Scientist: The target is the glucitol operon repressor from Acetobacteraceae.

Target sequence: MTDNTGLSLSLTSTRPARRGDNMARQQRILDLLLETGNATIDALAAHFDVSRMTIHRDANALAQQGLVEKLHGGIALRNRAATQKTVSYRMALAREGKQAIIARAISLIRPEQILVLDDSTTVAEMLPLLPALAPLTIITNAMGVVQTLAPYPDLRLICLGGDYNRPRNAFFGLICEQAAQGLHANTMFLSTSVIHDGTTFQNNPDIIKIKRILMEICDQTVLLVDSSKFRKGGLYRLAGLDAFDHVLTDAQIRPAIYEKLKAAGISLEICQSDDRP

Starting minibinder: SVHAYRFPEEGKEVVILIFTLGKNWIKNYEKLLELAKKMAKEAAKEILEKYGDKYDLIVAVLPEDIYDPELHKKFLKEVKKVVEEEVKKYKQ

Structure prediction before any mutation:
């Protein structure tokens, strides 16, 4: 179904994910070269903690795109303007993907609902959109959420206090956990650090404890994760993807990852705009 | 810019109009507000002409940074009014 309103209209739909082994590293190599102009294979291998052969493969791919020149023992930008255009385009796609994810997330909100928001930067991007959906009740352990929403009187705020974590600007620990257990909410919006083989991970066990409690007090859970979160890594397991009622990601997810998860019965929602160039 | 997101499935039929405002939106408030009101009127008319009142229209304003919540609230209120007026005209 197509929309011809004279404005950019977007549909949430499933699309084939892009192919691109090593694209994230190749992008970071270009960012480095935009700073330095050139780099040796050895320096790049050390910086990214990969083999020299891996950097040679990246260099060949970038050279085939016309973005770098291979030199003796290194690579250099072939054309700074062309490279900046490529980097800018990829950043615009990522920004559009995040906007599509948060548009889908707020479409799940109903008037007068009680929401739980975690301390993730991804969920924080929803905050400017919430005043349009007032009245709402917001339960959070994130001081940043309270600070951002406090000026909007039609949003009722319940801050779960506790042990203050300065780097995260949020509360954790026993007092926070006990406060959460006395509450019930309609929907939780949360994110995670890494998704590896269908399992979500966080890098801090204190975050795991409070997130699990917040998930338990809600009728449904909505996971917001951009496609860059689908990678190897992760230390502390939070939950399998099948534990979430909605999993929202962007169209840049790799096809192999998407198809593997779909075959395992996991429902990913690909969020995107229909009017991309 | 304005982006429309249509969600026709799951029995929840909404169109979300997101008005994104760049870095200097506070310095350019009046100009951007007048442009956004014009765009909101045109967008609402087109959606209503194409789909009727099938979808609830939700208006949201997304500034790059929340520097001034009072101006954000005012901007949202003014753009919402325009969309609500177009919905009323359509239903009459």
């Amino acid at each position: 179904m197509t929309d011809n309103t004279g404005l950019s209209l977007s549909l949430t739909s499933t699309r084939p994910a892009r192919r691109g082994d090593n694209m994230a590293r190749q992008q970071r190599i270009l960012d480095l070269l935009l700073e330095t102009g050139n780099a040796t294979i050895d320096a790049l291998a050390a910086h990214f903690d990969v083999s020299r052969m891996t950097i040679h493969r990246d260099a060949n791919a970038l050279a085939q795109q016309g973005l770098v020149e291979k030199l003796h023992g290194g690579i250099a930008l072939r054309n700074r303007a062309a490279t900046q255009k490529t980097v800018s385009y990829r950043m615009a796609l990522a920004r559009e993907g995040k906007q599509a994810i948060i548009a889908r997330a707020i479409s799940l909100i109903r008037p007068e609902q009680i929401l739980v928001l975690d301390d993730s930067t991804t969920v924080a991007e929803m905050l400017p959109l919430l005043p349009a959906l007032a009245p709402l009740t917001i339960i959070t352990n994130a001081m940043g959420v309270v600070q951002t929403l406090a000026p909007y009187p039609d949003l009722r705020l319940i801050c779960l206090g506790g042990d203050y974590n300065r780097p995260r600007n949020a509360f954790f620990g026993l007092i926070c956990e006990q406060a959460a257990q006395g509450l019930h909410a309609n929907t939780m919006f949360l994110s995670t650090s890494v998704i590896h083989d269908g399992t979500t991970f966080q890098n801090n066990p204190d975050i795991i404890k409070i997130k699990r409690i917040l998930m338990e007090i809600c009728d449904q859970t909505v996971l917001l994760v951009d496609s860059s979160k689908f990678r190897k890594g992760g230390l502390y397991r939070l939950a399998g993807l099948d534990a979430f009622d909605h999993v929202l990601t962007d169209a840049q997810i790799r096809p192999a990852i998407y198809e593997k998860l779909k075959a395992a019965g996991i429902s990913l929602e690909i969020c995107q705009s229909d009017d991309r160039p | 810019s304005v982006h429309a997101y249509r969600f026709p499935e799951e029995g929840k039929e909404v169109v979300i109009l997101i008005f994104t405002l760049g870095k200097n939106w506070i310095k350019n408030y009046e100009k951007l507000l007048e442009l956004a009101k014009k765009m909101a009127k045109e967008a609402a008319k087109e959606i209503l002409e194409k789909y009727g009142d099938k979808y609830d229209l939700i208006v949201a304003v997304l500034p790059e940074d929340i520097y001034d919540p009072e101006l954000h609230k005012k901007f949202l209120k003014e753009v919402k009014k325009v969309v609500e007026e177009e919905v009323k005209k359509y239903k009459q």

Colleague: Every structure and change in binding here is computed, not measured.

Scientist: Suppose someone swaps in F7I, I16T and I66L. Binder Phe7 rests on target Ala103, Arg104 and Ser107, Ile16 meets target Ile106 and Ser107, and Ile66 has no steady partner. Is that an upgrade?

Colleague: No, a large predicted downgrade. No reliable pose emerges, so contacts cannot show which mutation is responsible.

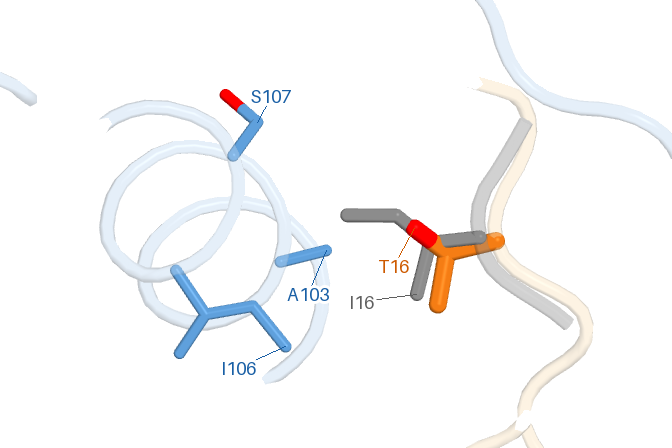
I16T overlaid on the earlier pose near Ala103, Ile106 and Ser107, with old side chain gray, new orange and target blue. The close-ups each come from a single predicted structure, whose polar contacts are dashed; the discussion ignores those that don't recur across predictions.

Scientist: Binder Arg6 has no lasting target contact. How does R6I compare with the incumbent?

Colleague: It matches closely in predicted affinity, so the starting design stays. The pose moves, and isoleucine only grazes target Thr12, Ser13 and Thr14, probably too lightly to matter.

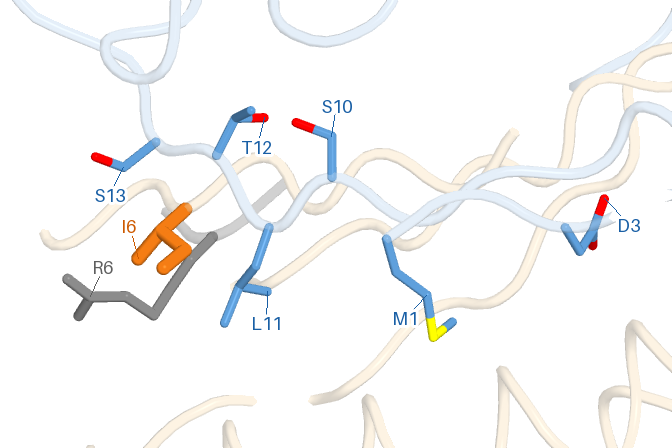
R6I near target Leu11, Thr12 and Ser13.

Scientist: Would I16V, trimming the side chain against target Ile106 and Ser107, improve our binder?

Colleague: Yes, a predicted improvement, and it becomes the incumbent. Valine keeps both contacts, binder Val14 gains target Ser107, and binder Lys12 no longer sits near the like-charged target Arg110. A smaller hydrophobic side chain may let the strand settle better.

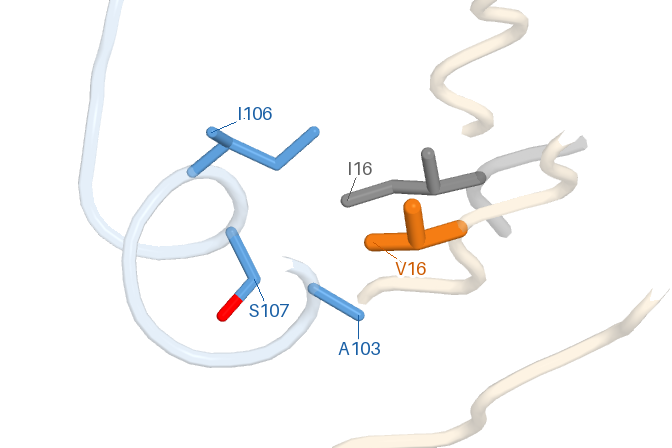
I16V beside target Ala103, Ile106 and Ser107.

Scientist: How's binding affected by E9K, D56N and P69V? Binder Glu9 forms a salt bridge with target Arg104, Asp56 has no steady partner, and Pro69 lies against target Pro151 and Tyr152.

Colleague: Negatively, in the prediction. Val69 keeps proline's contacts, while Lys9 and Asn56 hold nothing. Reversing the charge facing Arg104 is a plausible cause, though it isn't isolated.

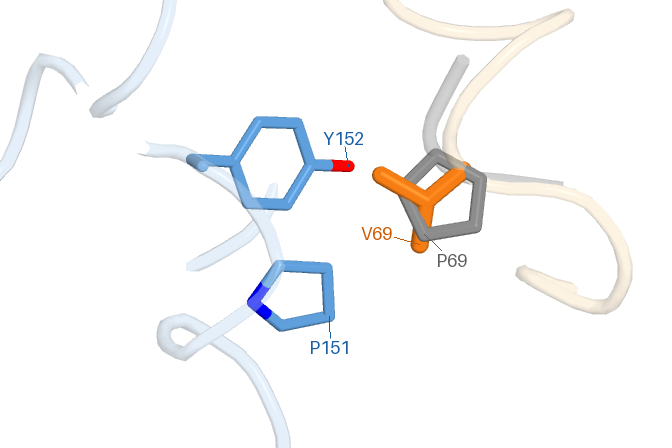
P69V beside target Pro151 and Tyr152.

Scientist: Binder Thr20 just brushes target Gln99. Up, down or flat for T20I?

Colleague: Sharply down, as modelled. Isoleucine also just brushes Gln99, and the pose changes. The contacts don't explain so large a loss.

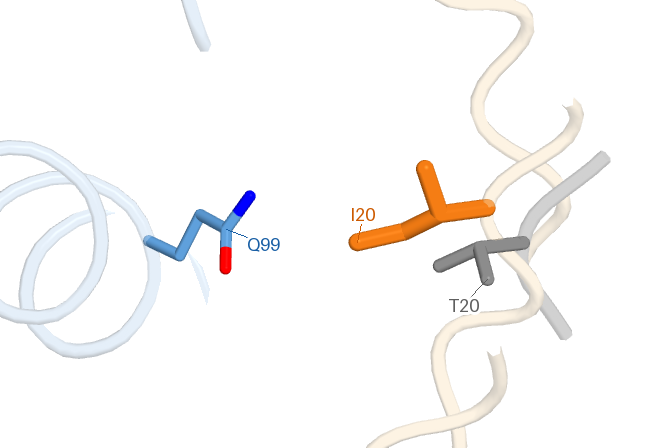
T20I near target Gln99.

Scientist: Rate E9P, which replaces the glutamate paired with target Arg104.

Colleague: Very harmful to predicted binding. Proline finds no partner, and binder Tyr5 loses its hydrogen bond to target Gln99. Losing the salt bridge probably hurts, and proline may also distort the strand.

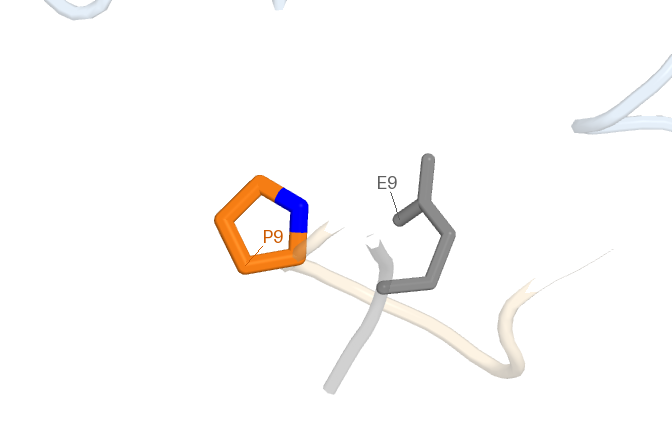
E9P, with the old binder overlaid on the new pose and no target residue near enough to draw.

Scientist: Suppose we combine S1G, E9L and A60V. Binder Ser1 has no steady contact, Glu9 pairs with target Arg104, and Ala60 skims target Leu129 and Ala132. An upgrade?

Colleague: No, a predicted downgrade. Gly1 stays free and Leu9 merely grazes target Arg110. Val60 presses against Leu129 and Ala132, but binder Val16 loses target Ile106 and binder Ile18 loses Leu129. Valine may crowd its neighbours, though the missing salt bridge could also account for it.

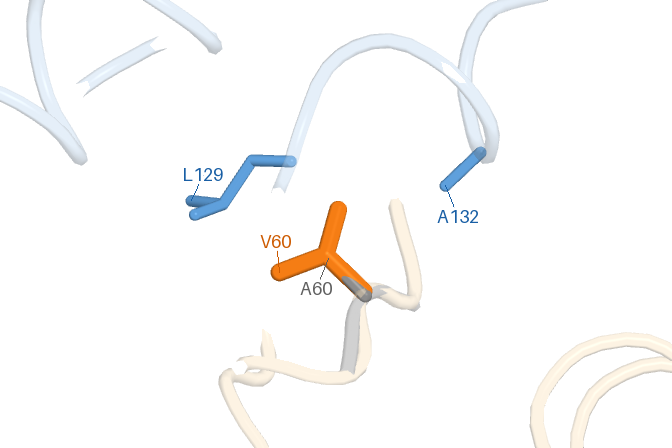
A60V beside target Leu129 and Ala132.

Scientist: Binder Lys80 lies against target Ala132 and hydrogen-bonds to its backbone. How does K80R compare with the incumbent?

Colleague: Its expected affinity is about equal, so Lys80 stays. Arginine loses the packing but keeps the hydrogen bond, suggesting that either long donor serves.

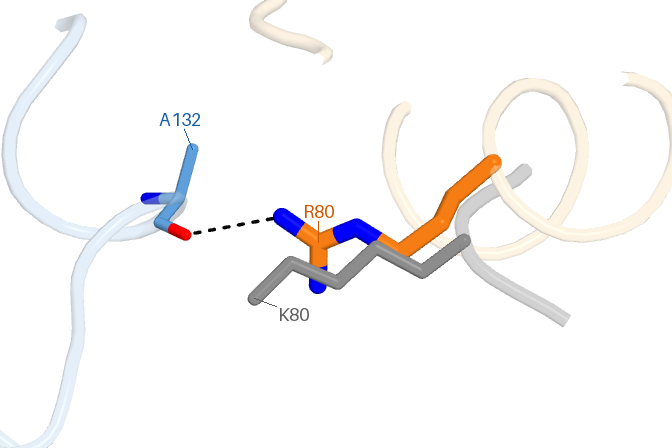
K80R beside target Ala132.

Scientist: Would H3R, I66E and K73L together improve on the incumbent? These binder residues make only glancing contacts: His3 with target Gln99, Ile66 with Pro128, Thr148 and Tyr152, and Lys73 with Pro153.

Colleague: Yes, a predicted improvement, and all three join I16V. Arg3 forms a salt bridge with target Glu96, Leu73 settles against target Tyr152, and Glu66 has no steady partner. In the shifted pose, binder Asp56 pairs with target Arg110, and binder Tyr67 hydrogen-bonds to the backbone of target Thr148. Complementary charges and leucine against an aromatic ring plausibly help, but no mutation can take sole credit.

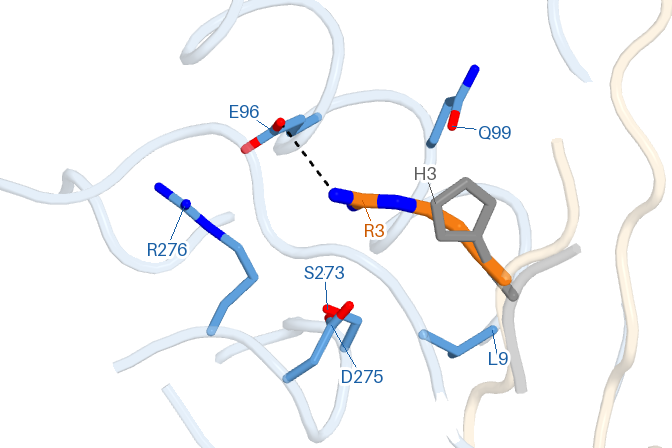
H3R near target Glu96, Gln99 and Ser273, with the old binder overlaid on the new pose.

Scientist: Binder Ile58 nestles against target Ile106 and Leu133. How's binding affected by I58Y?

Colleague: Very negatively, by prediction. Tyrosine keeps Leu133, trades Ile106 for Ser107, and hydrogen-bonds to target Arg110 and the Ile109 backbone. But the pose moves and binder Asp56 loses its salt bridge. The ring is probably too bulky for this hydrophobic spot, despite the added hydrogen bonds.

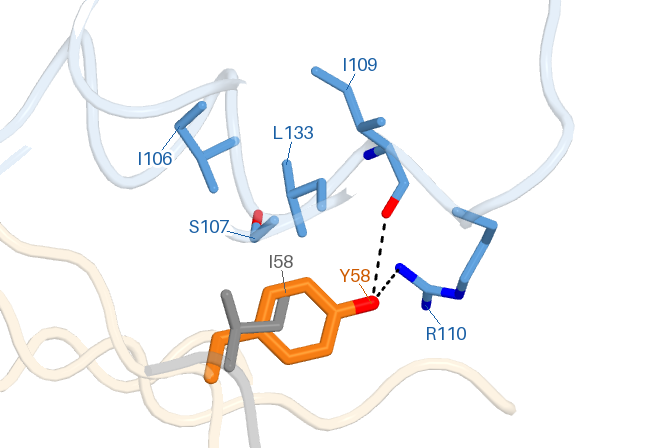
I58Y among target Ile106, Ser107, Ile109, Arg110 and Leu133.

Scientist: Up, down or flat for R6W, F7Y and I58L? Binder Arg6 grazes target Asp274, Phe7 covers target Ala103, Arg104 and Ser107, and Ile58 meets target Ile106 and Leu133.

Colleague: Far down, as computed. Trp6 reaches target Ser13, Tyr7 adds target Thr14 and a hydrogen bond to the Arg104 backbone, and Leu58 keeps isoleucine's partners. The binder shifts, picking up target Leu7 and a hydrogen bond to Ser273, while its Asp56 again loses Arg110. The new contacts apparently don't compensate, and the culprit is unclear.

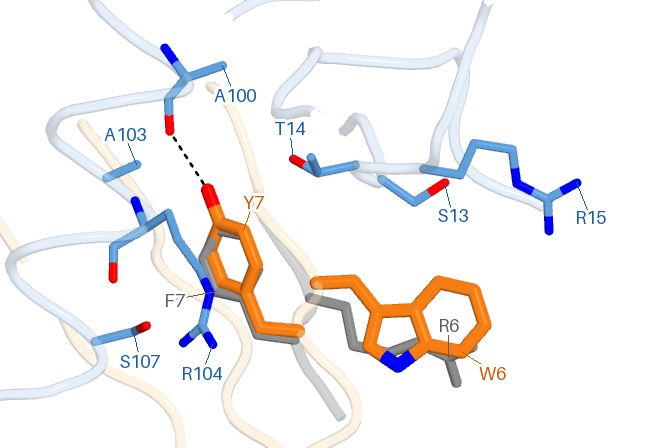
F7Y and R6W near target Ser13, Thr14, Ala103, Arg104 and Ser107.

Scientist: Rate L17V, E46A and Y67L. Binder Leu17 and Glu46 have no steady target contacts, while Tyr67 rests on target Thr148 and hydrogen-bonds to its backbone.

Colleague: Most likely neutral for predicted binding, so the incumbent stands. Val17 and Ala46 remain uninvolved, and Leu67 only brushes target Thr148 and Tyr152. The tyrosine's hydrogen bond seems dispensable, unless the other mutations offset its loss.

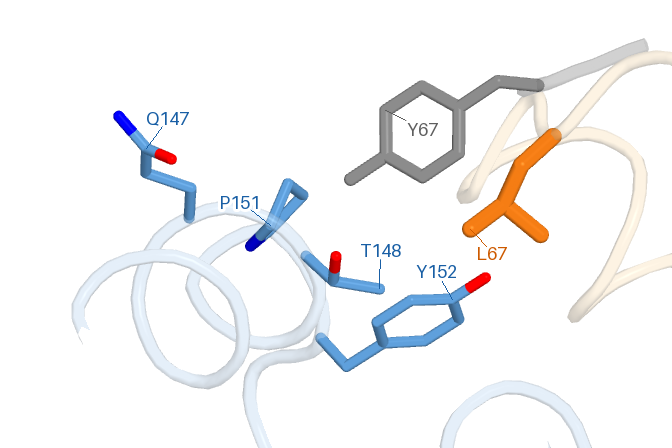
Y67L near target Thr148 and Tyr152.

Scientist: Suppose someone introduces V2D, R3Y and L73A. Binder Val2 has no steady partner, Arg3 pairs with target Glu96, and Leu73 leans on target Tyr152. An upgrade?

Colleague: No, a steep predicted downgrade, with no trustworthy pose. Removing arginine's charge and shortening leucine could weaken separate parts of the interface, but their effects can't be separated from that of Asp2.

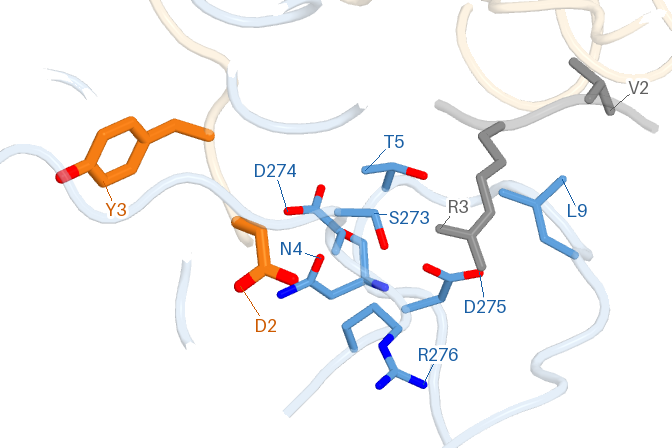
R3Y and V2D overlaid on the earlier pose near target Leu9, Ser273, Asp274 and Asp275.

Scientist: How does F7I alone compare with the incumbent, where the ring lies across target Ala103, Arg104 and Ser107?

Colleague: It falls far short in predicted affinity. Isoleucine keeps only Ser107. The pose slides, and binder Ser1 and Val2 pick up target residues 8 to 10. Meanwhile binder Glu9 and Asp56 lose their salt bridges, and binder Tyr5 leaves target Gln272. The broad phenyl ring probably seats the strand on this target helix in a way branched isoleucine cannot.

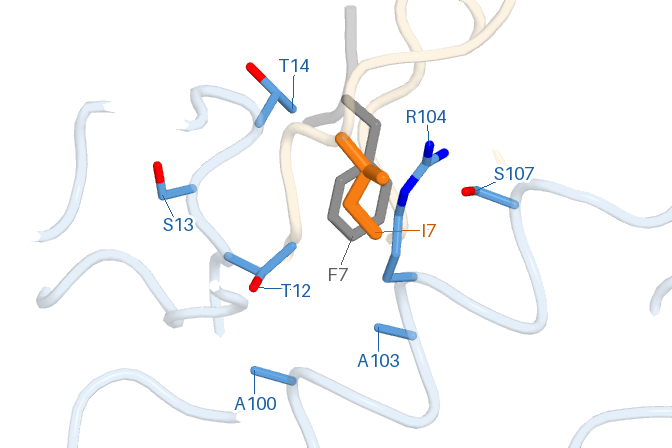
F7I beside target Ala103, Arg104 and Ser107.

Scientist: Would R3E, A4L and L17F improve our binder? Its Arg3 pairs with target Glu96, Ala4 skims target Ser273 and Asp274, and Leu17 has no steady target contact.

Colleague: No, a major predicted setback. Glu3 only grazes target Gln99 and Ser273, while Leu4 and Phe17 hold nothing. The pose changes, separating binder Tyr5 from target Gln272 and binder Ile58 from target Ile106. Repulsion between Glu3 and Glu96 is plausible, though the bulkier substitutions may contribute.

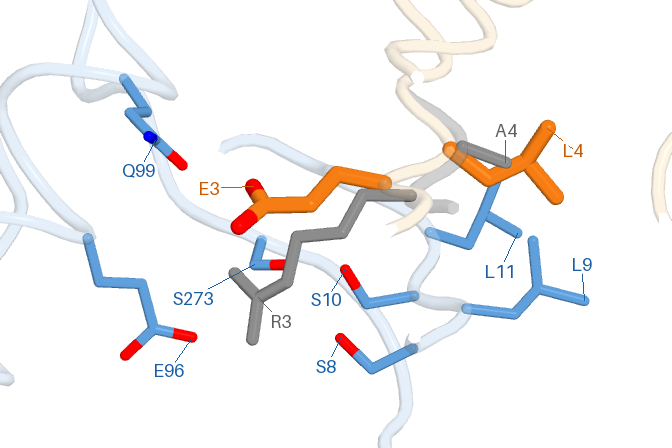
A4L and R3E near target Leu9, Glu96, Gln99 and Ser273.

Scientist: Which design comes out best overall?

Colleague: The one carrying H3R, I16V, I66E and K73L. It has a confidently modelled interface and far better predicted binding than the start.

Final sequence: SVRAYRFPEEGKEVVVLIFTLGKNWIKNYEKLLELAKKMAKEAAKEILEKYGDKYDLIVAVLPEDEYDPELHLKFLKEVKKVVEEEVKKYKQ

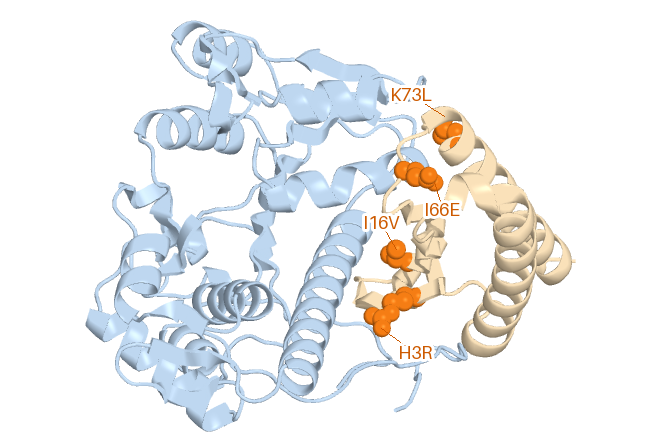
The final complex, target pale blue and binder pale orange, with side chains that differ from the start as orange spheres.

Scientist: What does this target want from a binder?

Colleague: The predictions favor close hydrophobic packing edged by complementary charges. Binder Phe7 covers target Ala103, Arg104 and Ser107, with Tyr5 nearby. Compact aliphatic side chains, the binder's Val16, Ile18 and Ile58, suit the surface formed by target Ala103, Ile106, Leu129 and Leu133. Binder Pro69, His72 and Leu73 gather around target Tyr152, while binder Leu76 and a long hydrogen-bond donor at 80 meet target Ala132.

For charges, they favor glutamate at binder position 9 facing target Arg104. Arginine at 3 opposite target Glu96 and aspartate at 56 opposite target Arg110 also appear useful, though neither is changed alone.

They argue against isoleucine at binder positions 7 and 20, tyrosine at 58, proline at 9, and probably charge reversals at 3 and 9. Extra contacts are a poor bargain when they come with a shifted pose that breaks existing salt bridges.